# Single-residue replacements in a nanobody against a DUF2769 domain-containing protein

## Target and binder

The target is a DUF2769 domain-containing protein from the archaeon *Methanovulcanius yangii*; the sequence shown may be one domain of it. The binder is a nanobody (VHH) of 124 residues. Numbering runs sequentially along each chain as shown and follows no antibody numbering scheme.

Target sequence: MEKFLEMQKKMEEMSPEEKSEMIAKLRGMCICPQCASYTECMKEKDELIYCATGQSECLVRMKECICDECPVKPMMGLINTSYCMQGSEKELRGL

Starting design: DVQLVESGGGLVQPGGSLRLSCAYSGSILRILLMDWYRQAPGKERELVAGIPMVITRYADSTNYADSVKGRFTISRDSAKNTVYLQMNSLKPEDTAVYYCNAFVSRDIDFFNYWGQGTQVTVSS

Folding the sequences together gives this model.
Amino acid sequence: MEKFLEMQKKMEEMSPEEKSEMIAKLRGMCICPQCASYTECMKEKDELIYCATGQSECLVRMKECICDECPVKPMMGLINTSYCMQGSEKELRGL
Amino acid sequence: DVQLVESGGGLVQPGGSLRLSCAYSGSILRILLMDWYRQAPGKERELVAGIPMVITRYADSTNYADSVKGRFTISRDSAKNTVYLQMNSLKPEDTAVYYCNAFVSRDIDFFNYWGQGTQVTVSS
């Protein structure tokens, strides 16, 4: 089974407490605040891990994309980019 | 497996400073994130600060609990396999046992490893 799909199945089986802990770890690993595309609007709203949460609520004007350098990407088996503009991995895969 | 050894705790007056150290060893290449947690008597354990361990040019993406922002600083010295928590402007409410935590990946499984804890007491 492809790594992302295995991870999604594993997360679906987690309790709410386990999911909350995993989300906290993913947020701790997130490098989006270091991206030139990350705006003050995103910072004020405390937006992180767009790969899991989906498109930003803020106006996105892409200046660069650093998703390929993000440790969350290999950890979760992610294959897409520009999640802050495009949506989550799950959404981009049509899941 | 990962082993963690905390040190640097103690008794300090309000407004004082301490630096906690967490020496890590073992399967350290699989460590994704190093965190400091604390637990005060009668309270739940809470996240204090975290630092990603995967080496990228963005490895400085540290995070902090609101209650410690501007007073505490997490850092690492990879040459010494050590993570630090510099605690300044200490308050009585910072009194707790401080724990180092390593979040480790093994394929699709994830594990948390904990140190023994080090006591920090802030009292006049």

Structures and binding effects alike are computed, the latter judged from a model's score for the interface; nothing here is measured.

## The site and the starting interface

The modelled site is mostly helical. It combines a greasy surface (Met7, Met22, Met29, Ile31, Pro71, Met75, Met76, with Ile66 in a loop) with charged residues around it: Lys3, Lys10 and Lys25 are basic, Glu6 and Glu69 acidic.

In the starting design, CDR1 places Leu32 on target Met29 and Met75, and Leu33 on Lys25, Gly28 and Met29, while Asp35 forms a salt bridge with Lys25. In CDR2, Val54 rests on Pro71, Arg57 pairs with Glu69, and Tyr58 covers Ile31, Gln34, Ile66 and Glu69. CDR3 contributes Phe103, Ile108 and Phe110 to the methionine-rich surface, and Asp109 as a salt-bridge partner for Lys10. Framework Tyr37 and CDR3 residues Asn101 and Asn112 hydrogen-bond to Lys25.

Each design below carries one replacement and is compared with the working design, the best so far.

## L32Y in CDR1

L32Y vs. the starting design (predicted binding): advantage to the variant. Leu32 lies against target Met29 and Met75, and Tyr32 keeps both contacts. Elsewhere, binder Ser105 comes to rest on Met75, while Tyr58 loses its contact with Ile31. The gain may reflect the larger aromatic side chain, which also brings a polar hydroxyl, but the contacts at position 32 itself hardly distinguish the two. Tyr32 enters the working design.

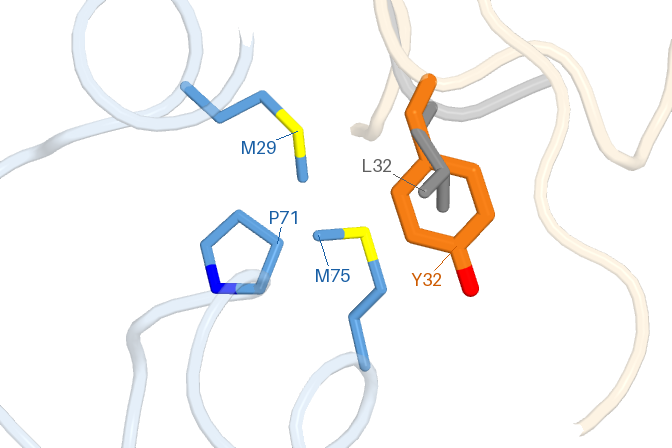
Close-up of L32Y with target Met29, Pro71 and Met75; the old side chain is gray, the new one orange and the target's residues blue. In every panel, a dashed line is a polar contact in that particular model; some don't hold up in repeat predictions, and the text doesn't count them.

## R57K in CDR2

Scoring of R57K against the target places it level with the working design in predicted binding. Arg57 lies along target Glu69 and forms a salt bridge with it. Lys57 keeps the positive charge but holds no steady contact with the target in the model, while Tyr58 regains Ile31. The salt bridge therefore appears to add little to the prediction, at least when a lysine takes the arginine's place. Arg57 stays.

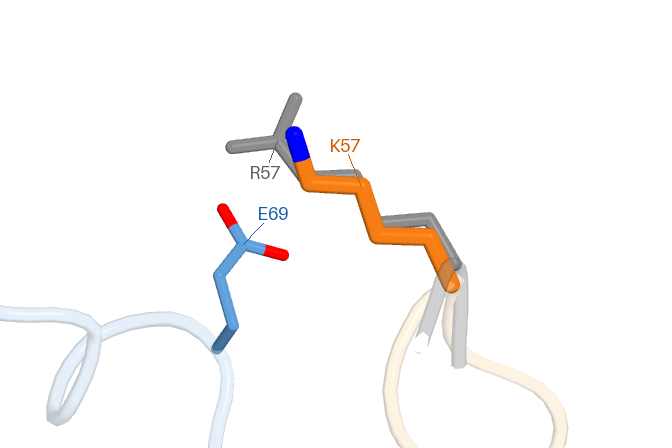
Close-up of R57K with target Glu69.

## P52L in CDR2

As a result of P52L, predicted affinity toward the target is gained. Pro52 makes only a marginal contact with target Gly28. Leu52 instead reaches Met29 and Pro71, two nonpolar residues. Two neighbours gain contacts as well: Tyr32 now touches Pro71, and Tyr58 touches Ile31. A plausible reason is that leucine's larger hydrophobic side chain buries more greasy surface here, though the model cannot separate that direct effect from the neighbours' gains. Leu52 joins Tyr32 in the working design.

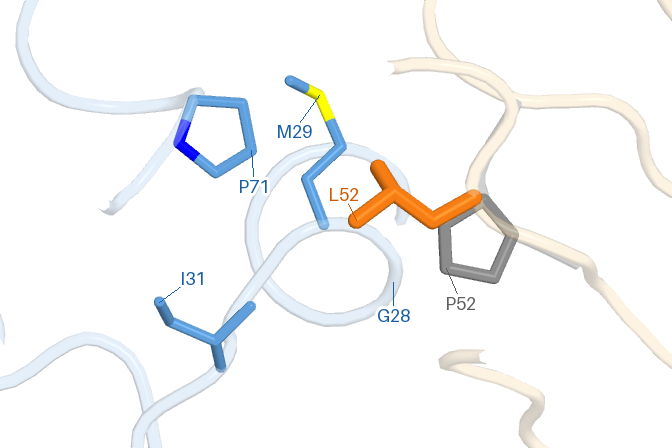
Close-up of P52L with target Gly28, Met29, Ile31 and Pro71.

## I108Q in CDR3

From what the model says, I108Q likely diminishes binding, and by a large margin. In the working design, Ile108 sits against target Glu6 and Met7, and its backbone hydrogen-bonds to Lys10. Gln108 keeps the backbone bond but moves its side-chain contact to Lys3, leaving Glu6 and Met7. The probable cost is hydrophobic: a polar amide is a poor substitute for isoleucine beside a methionine. Ile108 is retained.

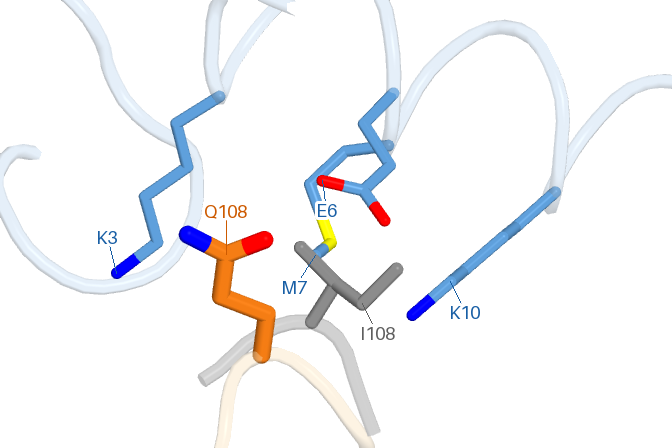
Close-up of I108Q with target Lys3, Glu6, Met7 and Lys10.

## A59S in CDR2

The short version for A59S: likely no change in binding. Ala59 sits at the margin of the interface, with only a slight contact to target Gln34. Ser59 is nearly as small, adds a hydroxyl, and has no steady contact with the target. With so little at stake in either version, a level prediction is unsurprising. The working design keeps Ala59.

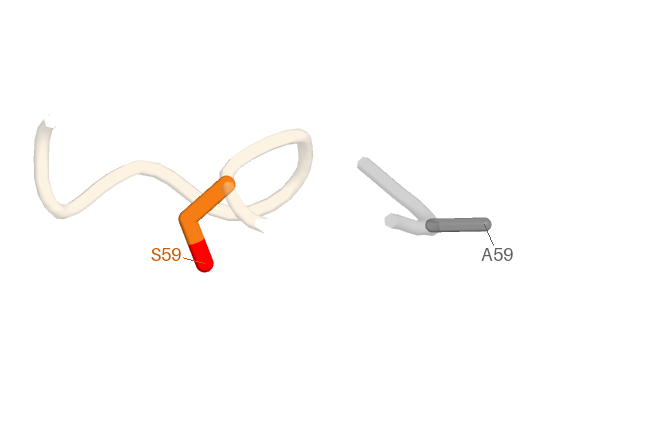
Close-up of A59S, with the old binder laid onto the new pose; no target residue is close enough to be drawn.

## I108R in CDR3

On the matter of I108R, predicted binding suffers. The replacement exchanges a hydrophobic side chain for a long, positively charged one. Arg108 gains a good deal on paper: a salt bridge with target Glu6, a side-chain hydrogen bond to the backbone of Met1, and contact with Lys3. The binder's own backbone bond to Lys10 also persists. What disappears is the packing against Met7, which Gln108 loses too. It seems that the new polar contacts do not repay that hydrophobic loss. Ile108 stays in place.

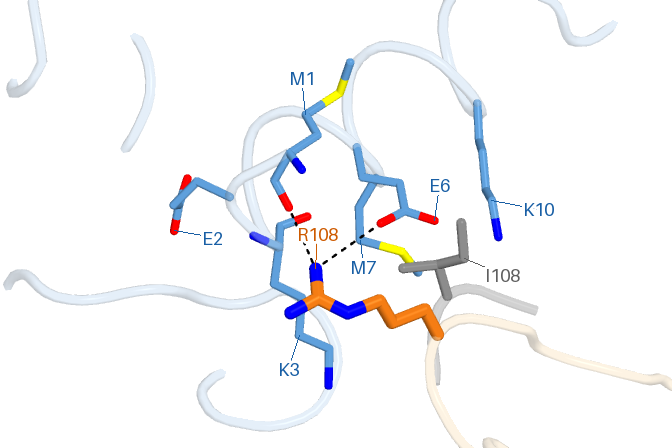
Close-up of I108R with target residues including Met1, Lys3, Glu6, Met7 and Lys10.

## D109T in CDR3

D109T vs. the working design (predicted binding): a large advantage to the working design. Asp109 forms a salt bridge with target Lys10. Thr109 is similar in size but uncharged, and retains only a faint contact with that lysine. The simplest inference is that the negative charge matters here, since threonine can offer polarity but not a charge to balance the lysine. Asp109 is kept.

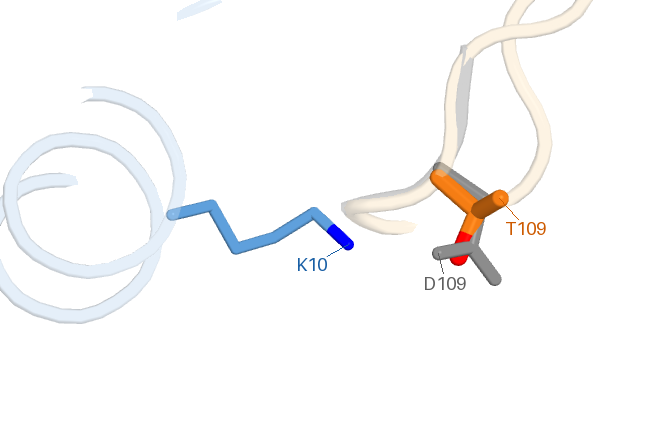
Close-up of D109T with target Lys10.

## Y32Q in CDR1

Scoring of Y32Q against the target places it above the working design in predicted binding. This design revisits position 32, where Tyr32 touches target Met29, Pro71 and Met75. Gln32 keeps only Met29. The contacts do not explain the gain, because the favored side chain makes fewer of them. One possibility is that a smaller, more polar side chain suits this position better than a broad aromatic one. Gln32 replaces Tyr32 in the working design, alongside Leu52.

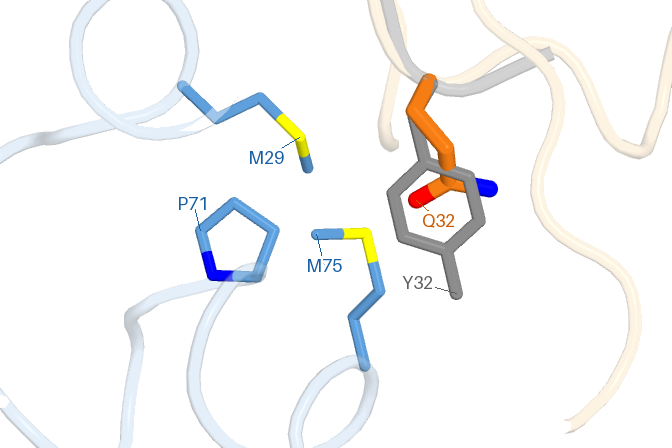
Close-up of Y32Q with target Met29, Pro71 and Met75.

## V104A in CDR3

As a result of V104A, predicted affinity toward the target is neither gained nor lost. Val104 has no steady contact with the target, and neither does Ala104. The replacement only trims a hydrophobic side chain that is not part of the modelled interface, which fits the level result. Val104 stays.

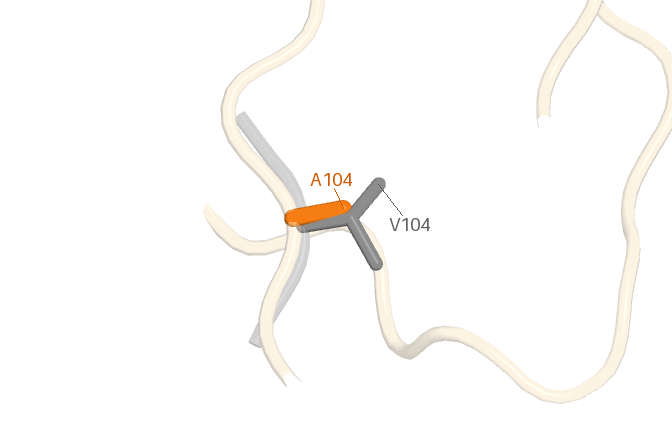
Close-up of V104A; no target residue is close enough to be drawn.

## F110A in CDR3

From what the model says, F110A likely diminishes binding. Phe110 covers target Met7, Met22 and Met75. Ala110 has only slight contacts left, with Lys10, Met22 and Met75. The backbone of binder Asp107 gains a hydrogen bond to Lys3, but this evidently does not make up the difference. Removing the aromatic ring probably gives up much of the hydrophobic contact with the methionines. The working design retains Phe110.

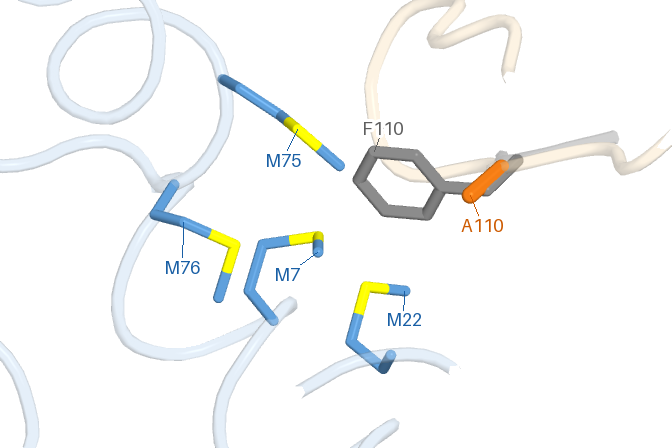
Close-up of F110A with target Met7, Met22, Met75 and Met76.

## L33H in CDR1

The short version for L33H: likely much worse binding. Leu33 lies across target Lys25, Gly28 and Met29. His33 keeps Met29 but loses the other two. Histidine is more polar than leucine, so it is probably less at home against this largely nonpolar patch, and the narrower contact points the same way. Leu33 remains.

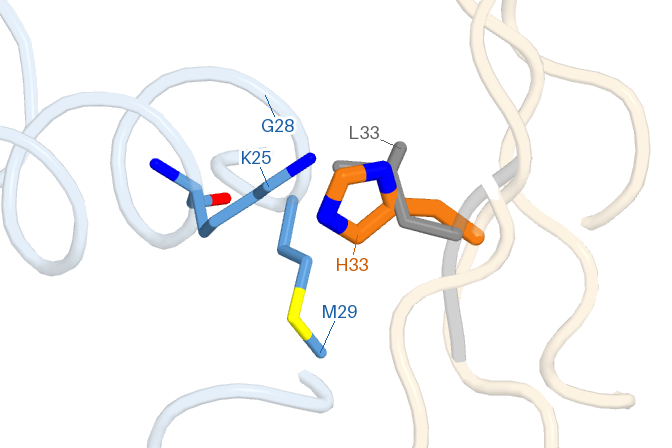
Close-up of L33H with target Lys25, Gly28 and Met29.

## Q32F in CDR1

On the matter of Q32F, predicted binding suffers. Phe32 recovers the contacts that Tyr32 once made, touching target Met29, Pro71 and Met75, where Gln32 touches Met29 alone. More contact again fails to bring a better prediction at this position. Phenylalanine has no polar group, whereas glutamine and tyrosine both do, so some polarity may be useful here; the listed contacts do not show why. Gln32 is kept.

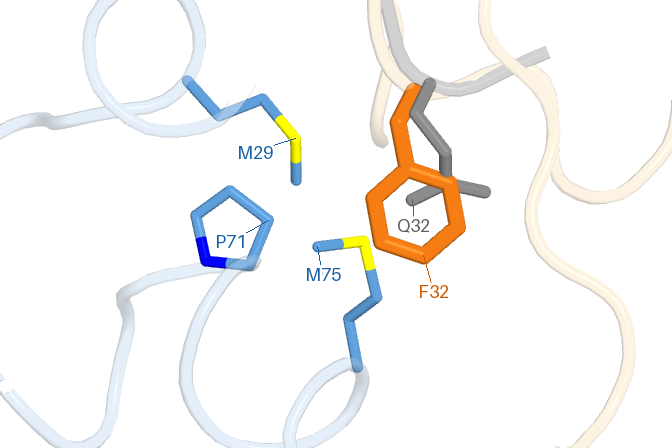
Close-up of Q32F with target Met29, Pro71 and Met75.

## F103L in CDR3

F103L vs. the working design (predicted binding): a large advantage to the working design. Phe103 touches four target residues: Met22, Lys25, Met29 and Met75. Leu103 is still hydrophobic but smaller and not aromatic, and it holds on to Lys25 alone. Binder Ser105 also loses its contact with Met75. The likely reason is that leucine cannot cover the area that the phenyl ring does. Phe103 stays.

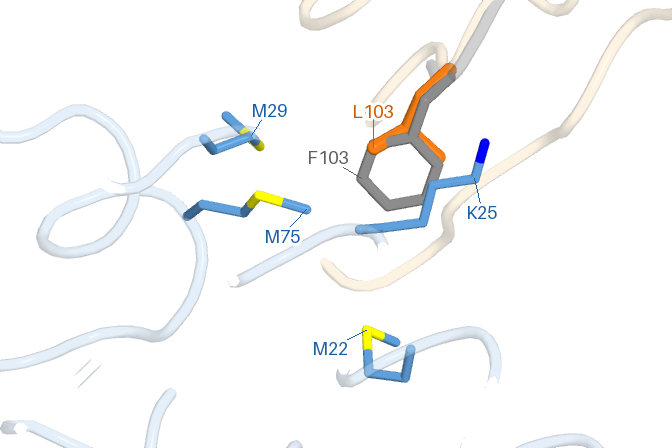
Close-up of F103L with target Met22, Lys25, Met29 and Met75.

## D107E in CDR3

Scoring of D107E against the target places it level with the working design in predicted binding. Asp107 has only slight contacts, with target Lys3 and Met75. Glu107 carries the same negative charge on a side chain one carbon longer, and keeps just the slight contact with Lys3. Charge is conserved and little contact is at stake, which is consistent with no change. The working design keeps Asp107.

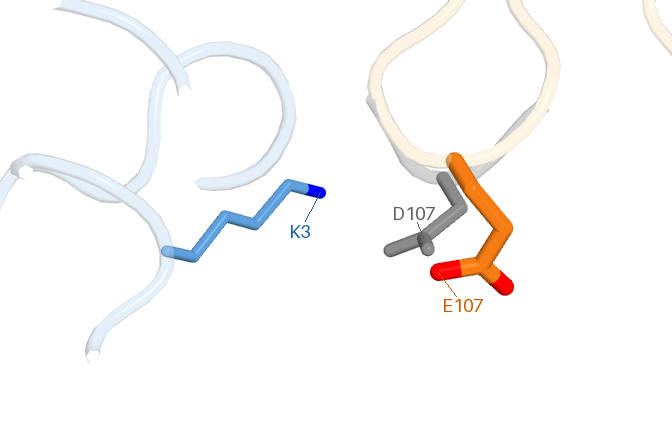
Close-up of D107E with target Lys3.

## L33F in CDR1

As a result of L33F, predicted affinity toward the target is lost. Phe33 preserves the hydrophobic character of Leu33 and still lies on target Gly28 and Met29, but its contact with Lys25 is gone, as it is with His33. Being hydrophobic is apparently not enough at this position; the bulkier aromatic ring may simply fit less well than leucine. Leu33 is retained.

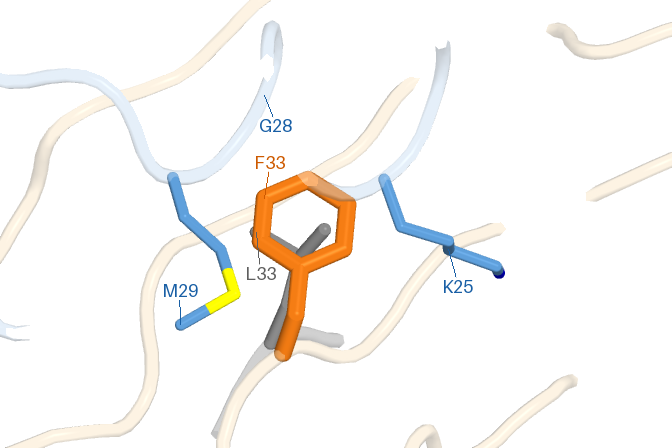
Close-up of L33F with target Lys25, Gly28 and Met29.

## Y58W in CDR2

From what the model says, Y58W likely has no effect on binding. Tyr58 rests on target Ile31, Gln34, Ile66 and Glu69. Trp58 still covers the first three and meets Glu69 through a hydrogen bond instead of packing. Both side chains are large and aromatic with some polar character, so it is reasonable that one can stand in for the other. Tyr58 stays.

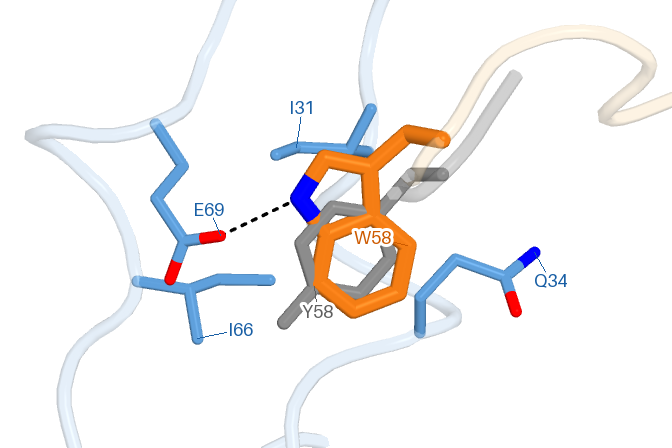
Close-up of Y58W with target Ile31, Gln34, Ile66 and Glu69.

## F103I in CDR3

The short version for F103I: likely much worse binding. Ile103 is hydrophobic but, like leucine, lacks the aromatic ring that Phe103 sets against target Met22, Lys25, Met29 and Met75. The model does not settle on a reliable placement for this design, so its new contacts cannot be read. The result nevertheless agrees with F103L in suggesting that an aliphatic side chain is a poor replacement. Phe103 is kept.

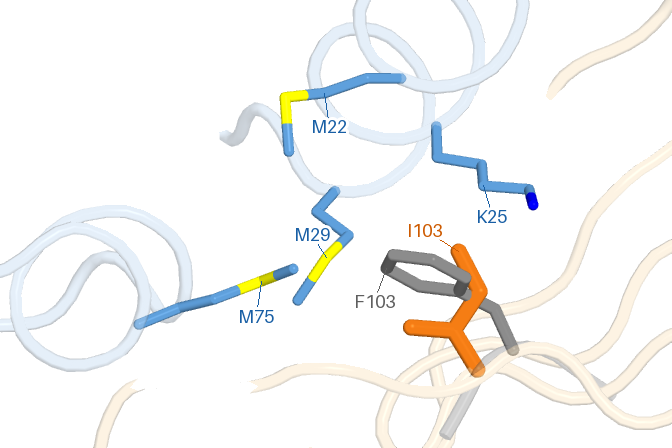
Close-up of F103I with target Met22, Lys25, Met29 and Met75.

## F103D in CDR3

On the matter of F103D, predicted binding suffers badly. Asp103 puts a small, negatively charged side chain where Phe103 meets three methionines and Lys25. The modelled pose is again too uncertain to say what Asp103 touches. A nearby lysine might seem to invite an acid, but the loss of hydrophobic surface against the methionines probably outweighs any such benefit. The working design keeps Phe103.

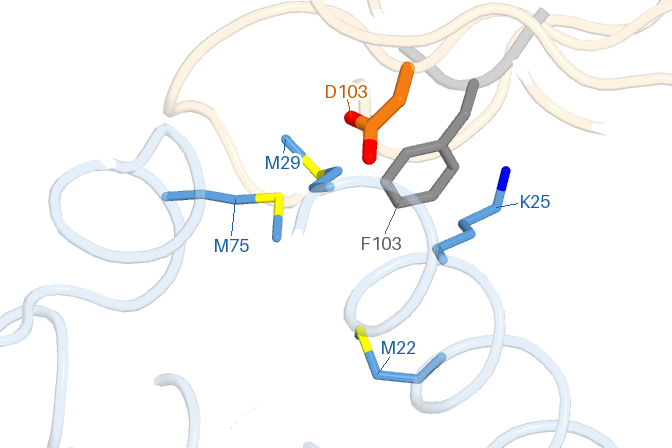
Close-up of F103D with target Met22, Lys25, Met29 and Met75.

## The final design

The best design overall is the one carrying L32Q and P52L relative to the start, with position 32 having passed through tyrosine. Its predicted binding is far better than that of the starting design, and its modelled interface is confident.

Final design: DVQLVESGGGLVQPGGSLRLSCAYSGSILRIQLMDWYRQAPGKERELVAGILMVITRYADSTNYADSVKGRFTISRDSAKNTVYLQMNSLKPEDTAVYYCNAFVSRDIDFFNYWGQGTQVTVSS

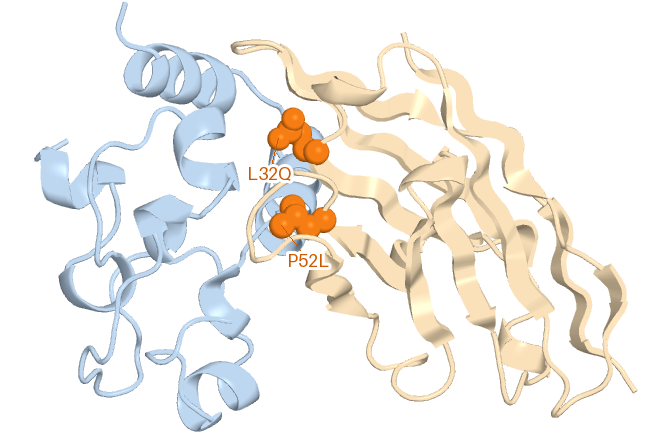
The whole final complex, with the target in pale blue, the binder in pale orange, and the side chains that differ from the start as orange spheres.

## What this target wants from a binder

The predictions favor a hydrophobic core with well-placed charges around it. Phe103 is the clearest anchor: leucine, isoleucine and aspartate all fare far worse there, so the position calls for a large aromatic side chain against target Met22, Lys25, Met29 and Met75. Phe110 supports it on Met7, Met22 and Met75, and should not be cut back to alanine.

Position 33 favors leucine over both histidine and phenylalanine, so its shape seems to matter as well as its greasiness. Position 108 favors isoleucine beside Met7; a polar or charged side chain is best avoided there, even one that can pair with Glu6. Position 52 benefits from leucine, which reaches Met29 and Pro71 where proline does not.

Among the charges, Asp109 opposite Lys10 looks important, since uncharged threonine costs a great deal. Asp35 makes a similar pairing with Lys25, but no replacement tests it. The pairing of Arg57 with Glu69 appears dispensable, as lysine does equally well without a steady contact.

Position 32 calls for caution. Glutamine is favored over tyrosine and phenylalanine despite touching less of the target, so filling space there is a poor guide; a polar side chain is the better expectation. Position 58 accepts either tyrosine or tryptophan. The small changes tried at positions 59, 104 and 107 make no predicted difference, so effort is better spent on the core.